Client: How does a small binder cover a surface where oily side chains lie among charged groups and exposed loop backbone? My target is an archaeal ribosomal-protein-S5-alanine N-acetyltransferase, possibly one domain of it.

The target sequence is: MLSIKSGKLGIALITPQYDHANEIAKIANSKDIAENVGSIGEFPYPYTEKNALEMIDSAISAYSMGIGYNFEVIPKEVDSPVGMVGIRNVDMHAMSAEMGFWIGEKYRGRGYAKAALLMLIGFCFSKLELIRVYATALKSNSKSLALMESLGMKKEGILRDAAMTQAGPRDQVLLSILKEEFKPKLDLVFDE

The starting minibinder, 64 residues long, is: MPLERLSKFMRKGFERFKKKAYEKYPEFRDFSEEELFEVYFRVVREIGSGVPVDEILKRQLKKR

Folding the sequences together gives this model.
């Protein structure tokens, strides 16, 4: 199990836990999340406890094999999962990865996503020693776009018709941050 | 890509990967460390697309 903690940000990122499956299912069970995370069918709705158990098992297995890094977001003041952050498309030749996240609807607007993503980017640059972290969001998802810009990410372009939604194909915005652009001084503590 | 560019953290991940790969398919013991790194690279790249790890491993064995 991997844990990443910041006392200053008041957040822990931890490898998913089986005994959190019910809480994860409750916060993940959102049509809004399902419609904004990837293409149709990439995020279940309704989101069940069985879906949570399968996701937790996959994340634990991926970490134990050294092939994947996905975390529950646990604010100290909540002491329960409020969302997920993680990376995919890790390219050890290009030294890059794509990050993704979601926060449960009742936990939005509290700075949790920003704090968790700062910590994830810090993990990518300091522990994984990557040089580039990128993300995409639907062009219509102005909140996610504003969040990513607040992290210091730069818009690289529009990926035309890159996501298939219930309403048909939609544009995504590609944003990135380079290691030399990442200025926050973080107090990350890693525990394996 | 040279194995020496891996961070210490990712190198520990690679060592865990090798242990699991050997347990599942002993044939990987015949691979050089550089060959195993390429298998690891493929697994890490492809797992996000939903391809089962086992299918990736079997494919890498056939390529040899």
């Amino acid at each position: 199990m991997l844990s990443i903690k910041s006392g200053k940000l008041g957040i822990a990122l931890i490898t998913p836990q089986y005994d959190h499956a019910n809480e994860i299912a409750k916060i993940a069970n959102s049509k809004d999340i399902a419609e904004n995370v990837g293409s149709i069918g990439e995020f279940p709705y309704p989101y069940t406890e069985k879906n949570a158990l399968e996701m937790i098992d996959s994340a634990i297995s991926a970490y134990s094999m050294g092939i994947g890094y996905n975390f529950e977001v646990i604010p100290k003041e909540v002491d329960s999962p409020v969302g997920m952050v993680g990376i995919r498309n890790v390219d050890m030749h290009a030294m890059s990865a794509e990050m993704g996240f979601w926060i449960g609807e009742k936990y939005r607007g509290r700075g949790y996503a920003k704090a968790a993503l700062l910590m994830l980017i810090g993990f990518c640059f300091s522990k994984l020693e990557l040089i580039r972290v990128y993300a995409t969001a639907l062009k219509s998802n102005s909140k996610s776009l504003a969040l990513m810009e607040s992290l210091g990410m730069k818009k690289e372009g529009i990926l035309r018709d890159a996501a298939m939604t219930q309403a048909g194909p939609r544009d995504q915005v590609l944003l990135s941050i380079l290691k030399e652009e990442f200025k926050p001084k973080l107090d990350l503590v890693f525990d394996e | 890509m040279p194995l020496e560019r891996l961070s210490k953290f990712m190198r520990k991940g690679f060592e865990r990967f090798k242990k699991k790969a050997y347990e599942k398919y002993p044939e990987f013991r015949d691979f050089s460390e550089e060959e195993l790194f390429e298998v690891y690279f493929r697994v890490v790249r492809e797992i996000g697309s939903g391809v089962p790890v086992d299918e990736i491993l079997k494919r890498q064995l056939k390529k040899r």

Consultant: It has to bury hydrophobic surface without stranding polar groups. At the start, binder helix 1 lies against target Y69, F123, K127 and L128, while helix 3 meets the target loops around I67 and M92. The structures and outcomes here are computational predictions, and no effect on binding has been measured experimentally. Each design builds on the best so far, called the reference.

Client: What happens with S to R at position 7 and F to Y at position 41?

Consultant: Binder S7, in the opening loop, hydrogen-bonds to the target's K127 backbone and touches L128 and E129. F41, on helix 3, rests against target D91, M92 and H93. This design scores far below the reference. R7 forms a salt bridge with E129 and Y41 bonds to D91, but position 7 loses K127 and L128. That loss may matter, though neither edit is isolated.

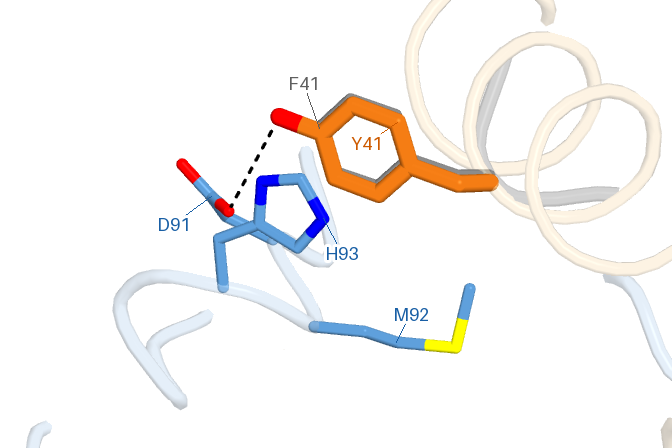
F to Y at position 41 beside target D91, M92 and H93, with the old side chain gray, the new one orange and target residues blue. In every panel, a dashed line is a polar contact in that particular model; only those that persist from model to model count as bonds in the text.

Client: And F to Y at position 9, with F to I at position 41?

Consultant: F9, on helix 1, nestles among target L2, Y69, F123, K127, L128 and E192, while F41 meets D91 through H93. The pair scores about level with the reference and is not kept. Y9 loses target L2 and I41 loses D91, perhaps offset by gains elsewhere, such as binder F17 reaching target M65.

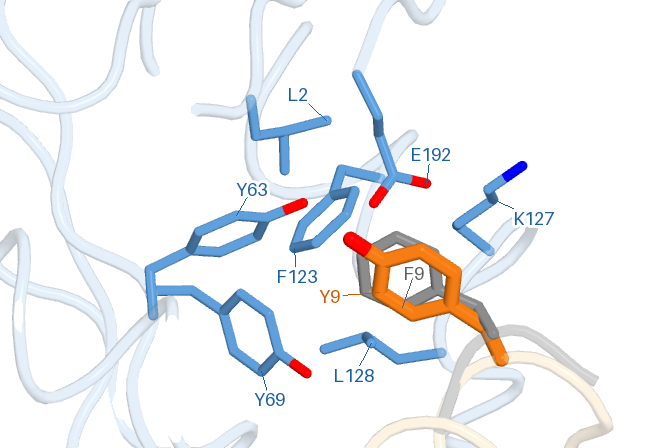
F to Y at position 9 among target L2, Y69, F123, K127 and L128.

Client: What about F to N at position 41 alone?

Consultant: That removes the ring lying against target D91, M92 and H93. The design scores above the reference and replaces it. N41 still touches M92 and hydrogen-bonds to its backbone. This partly polar loop may be a poor match for a large, purely hydrophobic side chain.

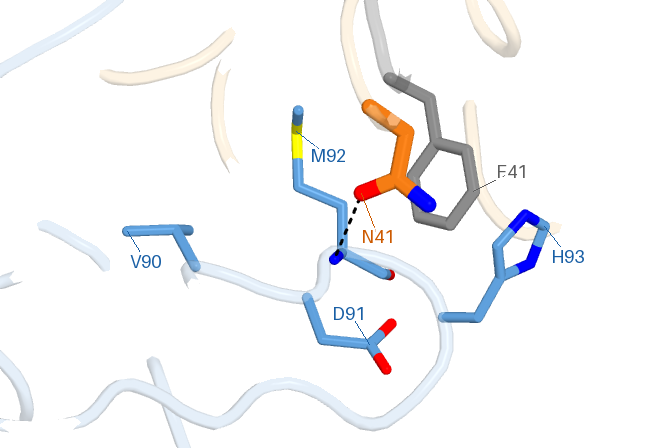
F to N at position 41 beside target V90 through H93.

Client: How does E to L at position 38 fare?

Consultant: E38, on helix 3, hydrogen-bonds to target H93. With leucine, the design scores below the reference. L38 only grazes H93 and its side chain cannot hydrogen-bond, which probably explains the drop.

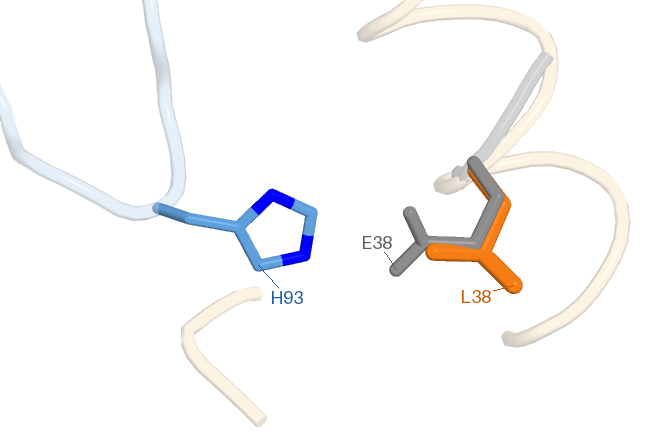
E to L at position 38 beside target H93.

Client: Take S to G at position 7, with R to K at position 16.

Consultant: S7 contacts target K127 through E129, and R16, on helix 1, bonds to the target backbone at Y63 and S64. Together the edits score above the reference, so both carry forward. G7 scarcely reaches E129, while K16 lies against target M65 and G66 and forms a salt bridge with E192. The charge pair or a more flexible loop could be responsible.

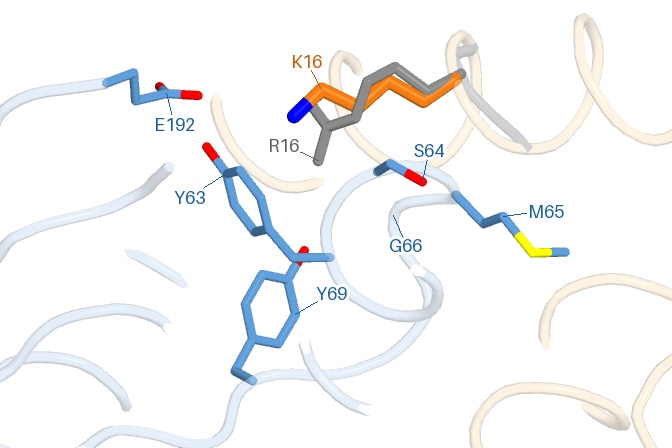
R to K at position 16 near target Y63 through G66 and E192.

Client: What does K to Y at position 8 do?

Consultant: K8, on helix 1, only brushes target E129. The edit scores far below the reference. Y8 makes a backbone hydrogen bond to E129, but binder K16 loses target M65 and E192. Possibly the ring shifts how the helix sits.

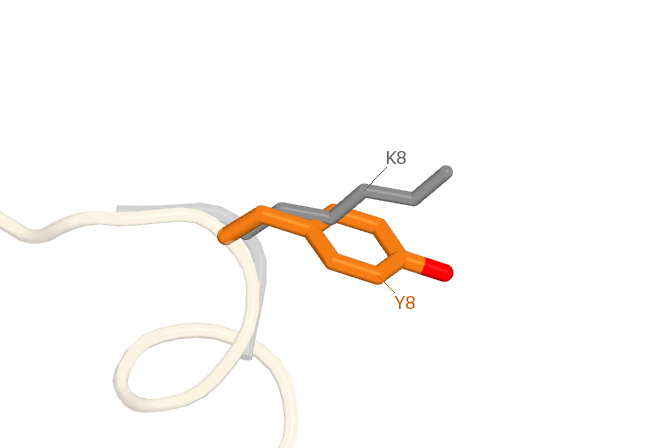
K to Y at position 8, with no target residue near enough to draw.

Client: And M to W at position 1, with F to Y at position 9?

Consultant: M1, at the binder's tip, bonds through its backbone to target M92 and H93 and touches M95. F9 sits against target Y69, F123, K127 and L128. This combination scores below the reference. W1 finds no lasting contact, Y9 keeps its neighbors and adds E192, and binder K16 loses its salt bridge. The detached tip is a plausible cause, but the edits are not separated.

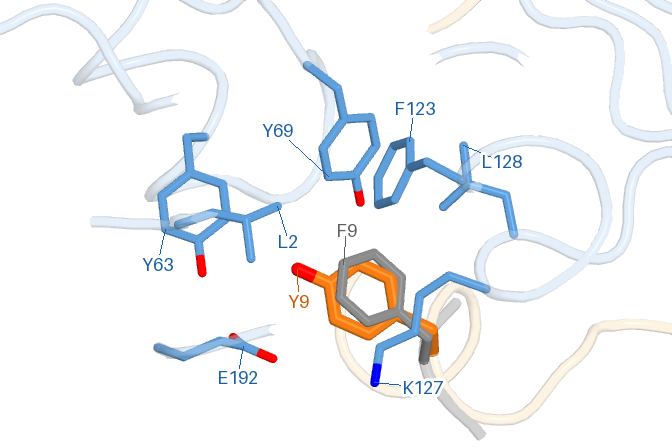
F to Y at position 9 near target Y69, F123, K127, L128 and E192.

Client: What of F to L at position 9 and K to L at position 12?

Consultant: F9 occupies the target's Y69 and F123 patch, and K12, also on helix 1, forms a salt bridge with target E192. The result scores far below the reference. The binder cannot be placed reliably, so there are no new contacts to interpret.

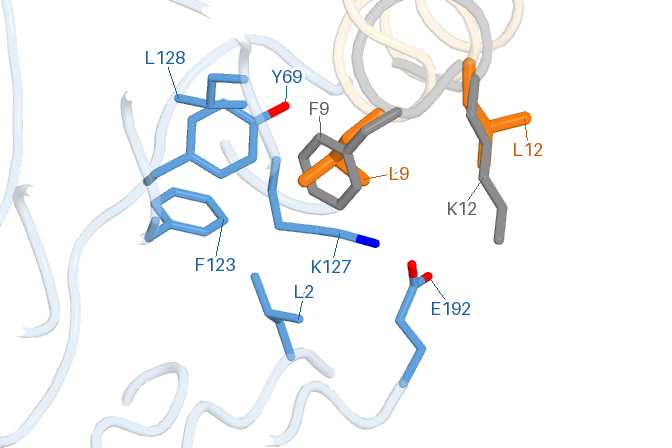
F to L at position 9 and K to L at position 12 near target Y69, F123 and E192.

Client: And F to L at position 9 by itself?

Consultant: Here only the ring against target Y69, F123, K127 and L128 is replaced. This too scores far below the reference. L9 touches the same residues, while binder M1 and K16 lose some contacts. A broad, flat ring probably fits the patch better, though the contacts do not explain so large a drop.

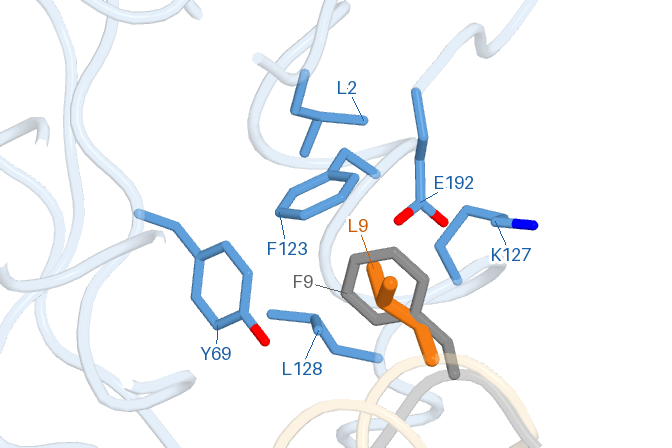
F to L at position 9 among target Y69, F123, K127 and L128.

Client: Suppose it is F to D at position 9, with K to H at position 20.

Consultant: F9 covers that same patch, and K20, farther along helix 1, leans on target M65. The design scores below the reference. H20 keeps M65. D9 forms a salt bridge with target K127 but gives up the hydrophobic contacts and approaches the negative E192, which binder K16 releases. Lost burial and repulsion may outweigh the new bridge, though H20 could also contribute.

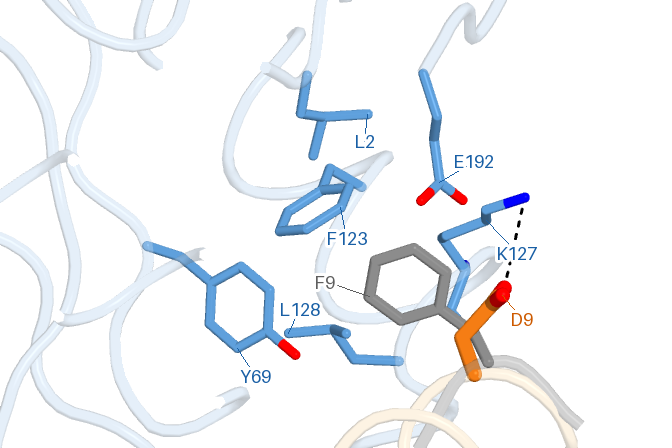
F to D at position 9 near target Y69, F123, K127 and E192.

Client: How about R to K at position 45?

Consultant: R45, on helix 3, has a backbone hydrogen bond with target V90 and a salt bridge with D91. Lysine scores about even with the reference, so arginine stays. K45 preserves both interactions, suggesting that either positive group serves.

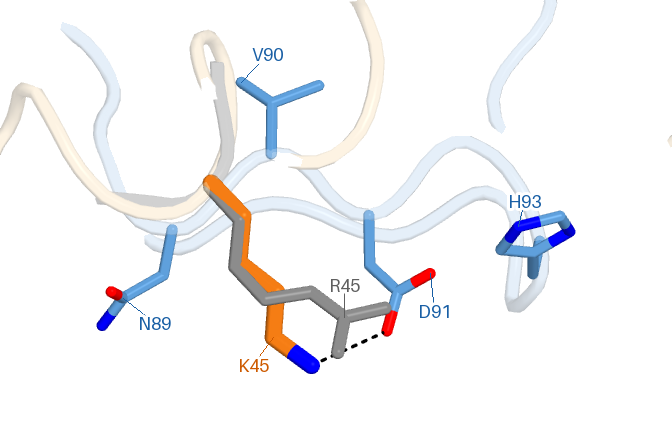
R to K at position 45 beside target N89, V90, D91 and H93.

Client: What comes of F to V at position 17 and V to W at position 44?

Consultant: F17, on helix 1, shares a backbone hydrogen bond with target M65 and touches I67. V44, on helix 3, meets target I67 and V90. These edits score below the reference. W44 additionally reaches G68, Y69 and M92, but V17 hardly touches the target and binder K16 loses E192. Either lost packing at 17 or crowding at 44 could be the cost.

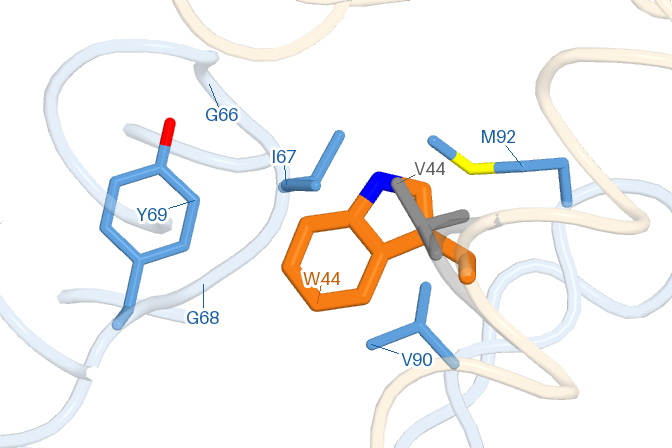
V to W at position 44 among target G66 through Y69, V90 and M92.

Client: And V to W at position 43, with R to M at position 45?

Consultant: V43, on helix 3, touches target I67, while R45 engages V90 and D91. The pair scores far below the reference, and no trustworthy bound arrangement emerges. Added bulk or lost charge might be responsible, but there are no contacts to decide by.

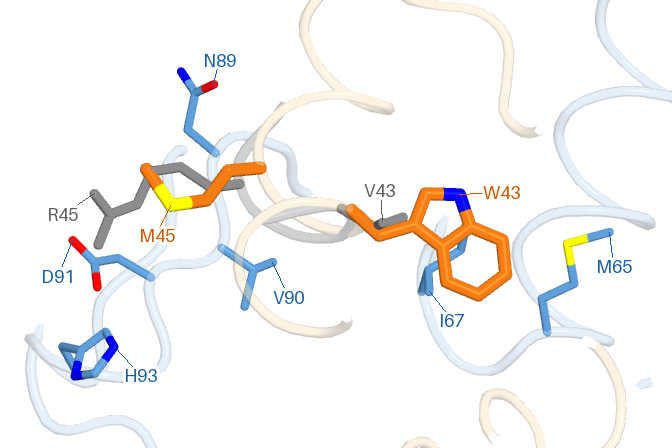
V to W at position 43 and R to M at position 45 near target I67, V90 and D91.

Client: Consider N to Y at position 41, with R to K at position 45.

Consultant: N41 hydrogen-bonds to target H93 and the M92 backbone, and R45 pairs with D91. The design scores on a par with the reference, which stands. Y41 bonds to D91 and lies along M92 and H93, and K45 keeps the salt bridge. A ring with a polar tip seems acceptable, which casts suspicion on R7 in the first design.

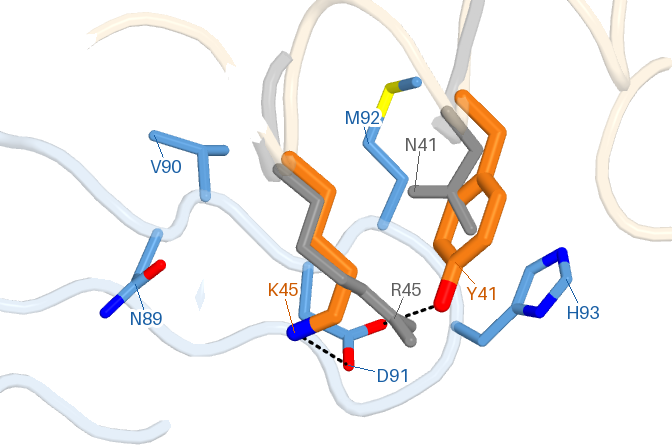
N to Y at position 41 and R to K at position 45 beside target N89 through H93.

Client: How do K to R at position 16 and V to A at position 44 fare?

Consultant: K16 touches target M65 and G66 and pairs with E192, while V44 meets I67 and V90. This design scores close to the reference, which stays. R16 returns to the target's Y63 and S64 backbone, and A44 keeps I67 and forms a backbone hydrogen bond with V90. These alternatives may roughly replace what is lost.

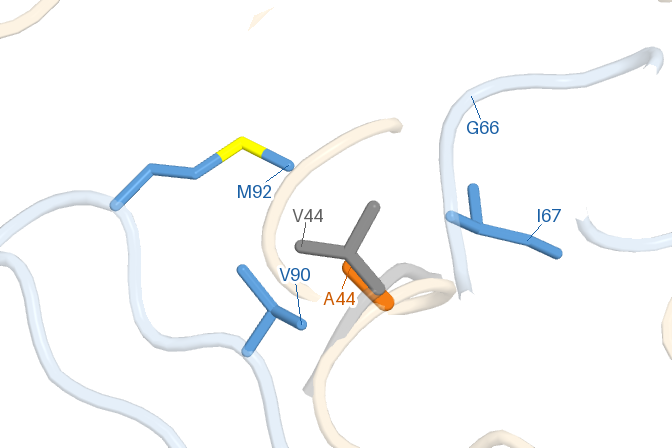
V to A at position 44 beside target G66, I67, V90 and M92.

Client: What about N to G at position 41 and V to A at position 43?

Consultant: N41 bonds to target M92 and H93, and V43 rests on I67. Trimming both scores about the same as the reference, and neither edit is kept. G41 makes little contact, A43 still reaches I67, and binder F17 and V53 gain packing against target M65. The asparagine's hydrogen bonds appear dispensable, unless other changes compensate.

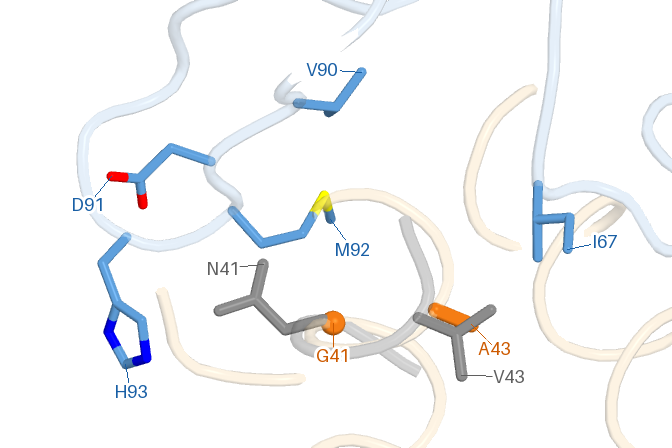
N to G at position 41 and V to A at position 43 near target I67 and V90 through H93.

Client: What happens with G to Q at position 13 and Y to W at position 40?

Consultant: G13, on helix 1, only skims target M65 and G66. Y40, on helix 3, bonds to the target's G66 backbone and lies against G66 and I67. The design scores above the reference and takes its place. Q13 rests against G66 and Y69 and hydrogen-bonds to Y69, while W40 keeps the backbone bond but loses the packing. Glutamine filling a gap is a plausible reason, though neither edit is tested alone.

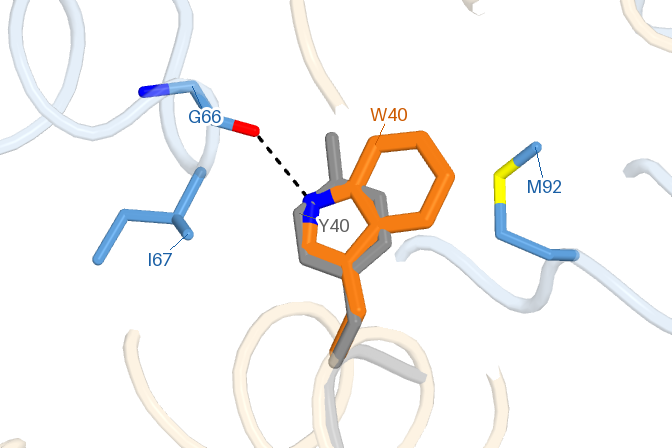
Y to W at position 40 beside target G66, I67 and M92.

Client: And K to R at position 20?

Consultant: K20 leans on target M65. The edit scores much like the reference and is not adopted. R20 makes the same contact, probably because both side chains offer a long hydrocarbon stem.

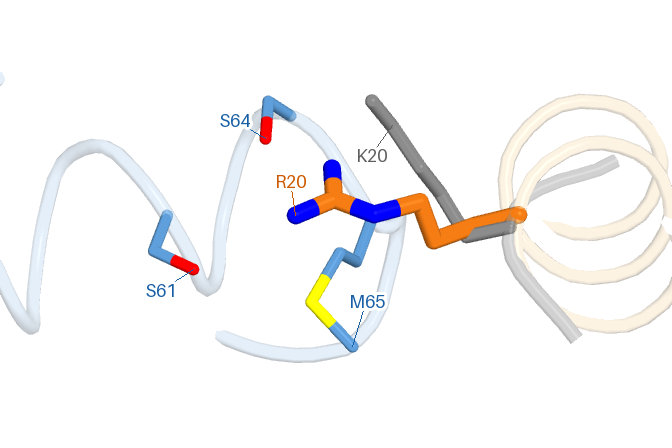
K to R at position 20 near target S61, S64 and M65.

Client: Which design is best overall?

Consultant: The one carrying G7, Q13, K16, W40 and N41. Its predicted binding scores far above the start, and its interface is modeled with confidence.

Its sequence is: MPLERLGKFMRKQFEKFKKKAYEKYPEFRDFSEEELFEVWNRVVREIGSGVPVDEILKRQLKKR

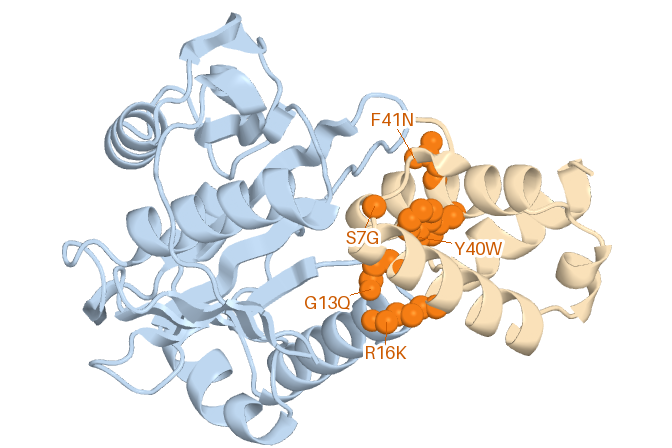
The whole final complex, with the target pale blue, the binder pale orange and side chains that differ from the start as orange spheres.

Client: So what does this target want from a binder?

Consultant: On helix 1, the predictions favor an aromatic ring at position 9 against target Y69, F123, K127 and L128. The best design accompanies it with a flexible G7 in the preceding loop, a Q13 that bonds to target Y69, and K12 and K16 beside target E192, though none of those is tested alone.

On helix 3, they favor a hydrogen-bonding residue at 38 for target H93, a ring at 40 that bonds to the target's G66 backbone, and a positive charge at 45 for target D91. Asparagine is preferred to phenylalanine at 41, where tyrosine and glycine are also tolerated in paired edits. Binder F17 and small hydrophobic residues at 43 and 44 cover target I67.

The predictions argue most directly against leucine at 9 or 38 and tyrosine at 8. On the weaker evidence of paired edits, they also disfavor arginine at 7, aspartate at 9, tryptophan at 1, 43 or 44, and removing the charge at 12 or 45.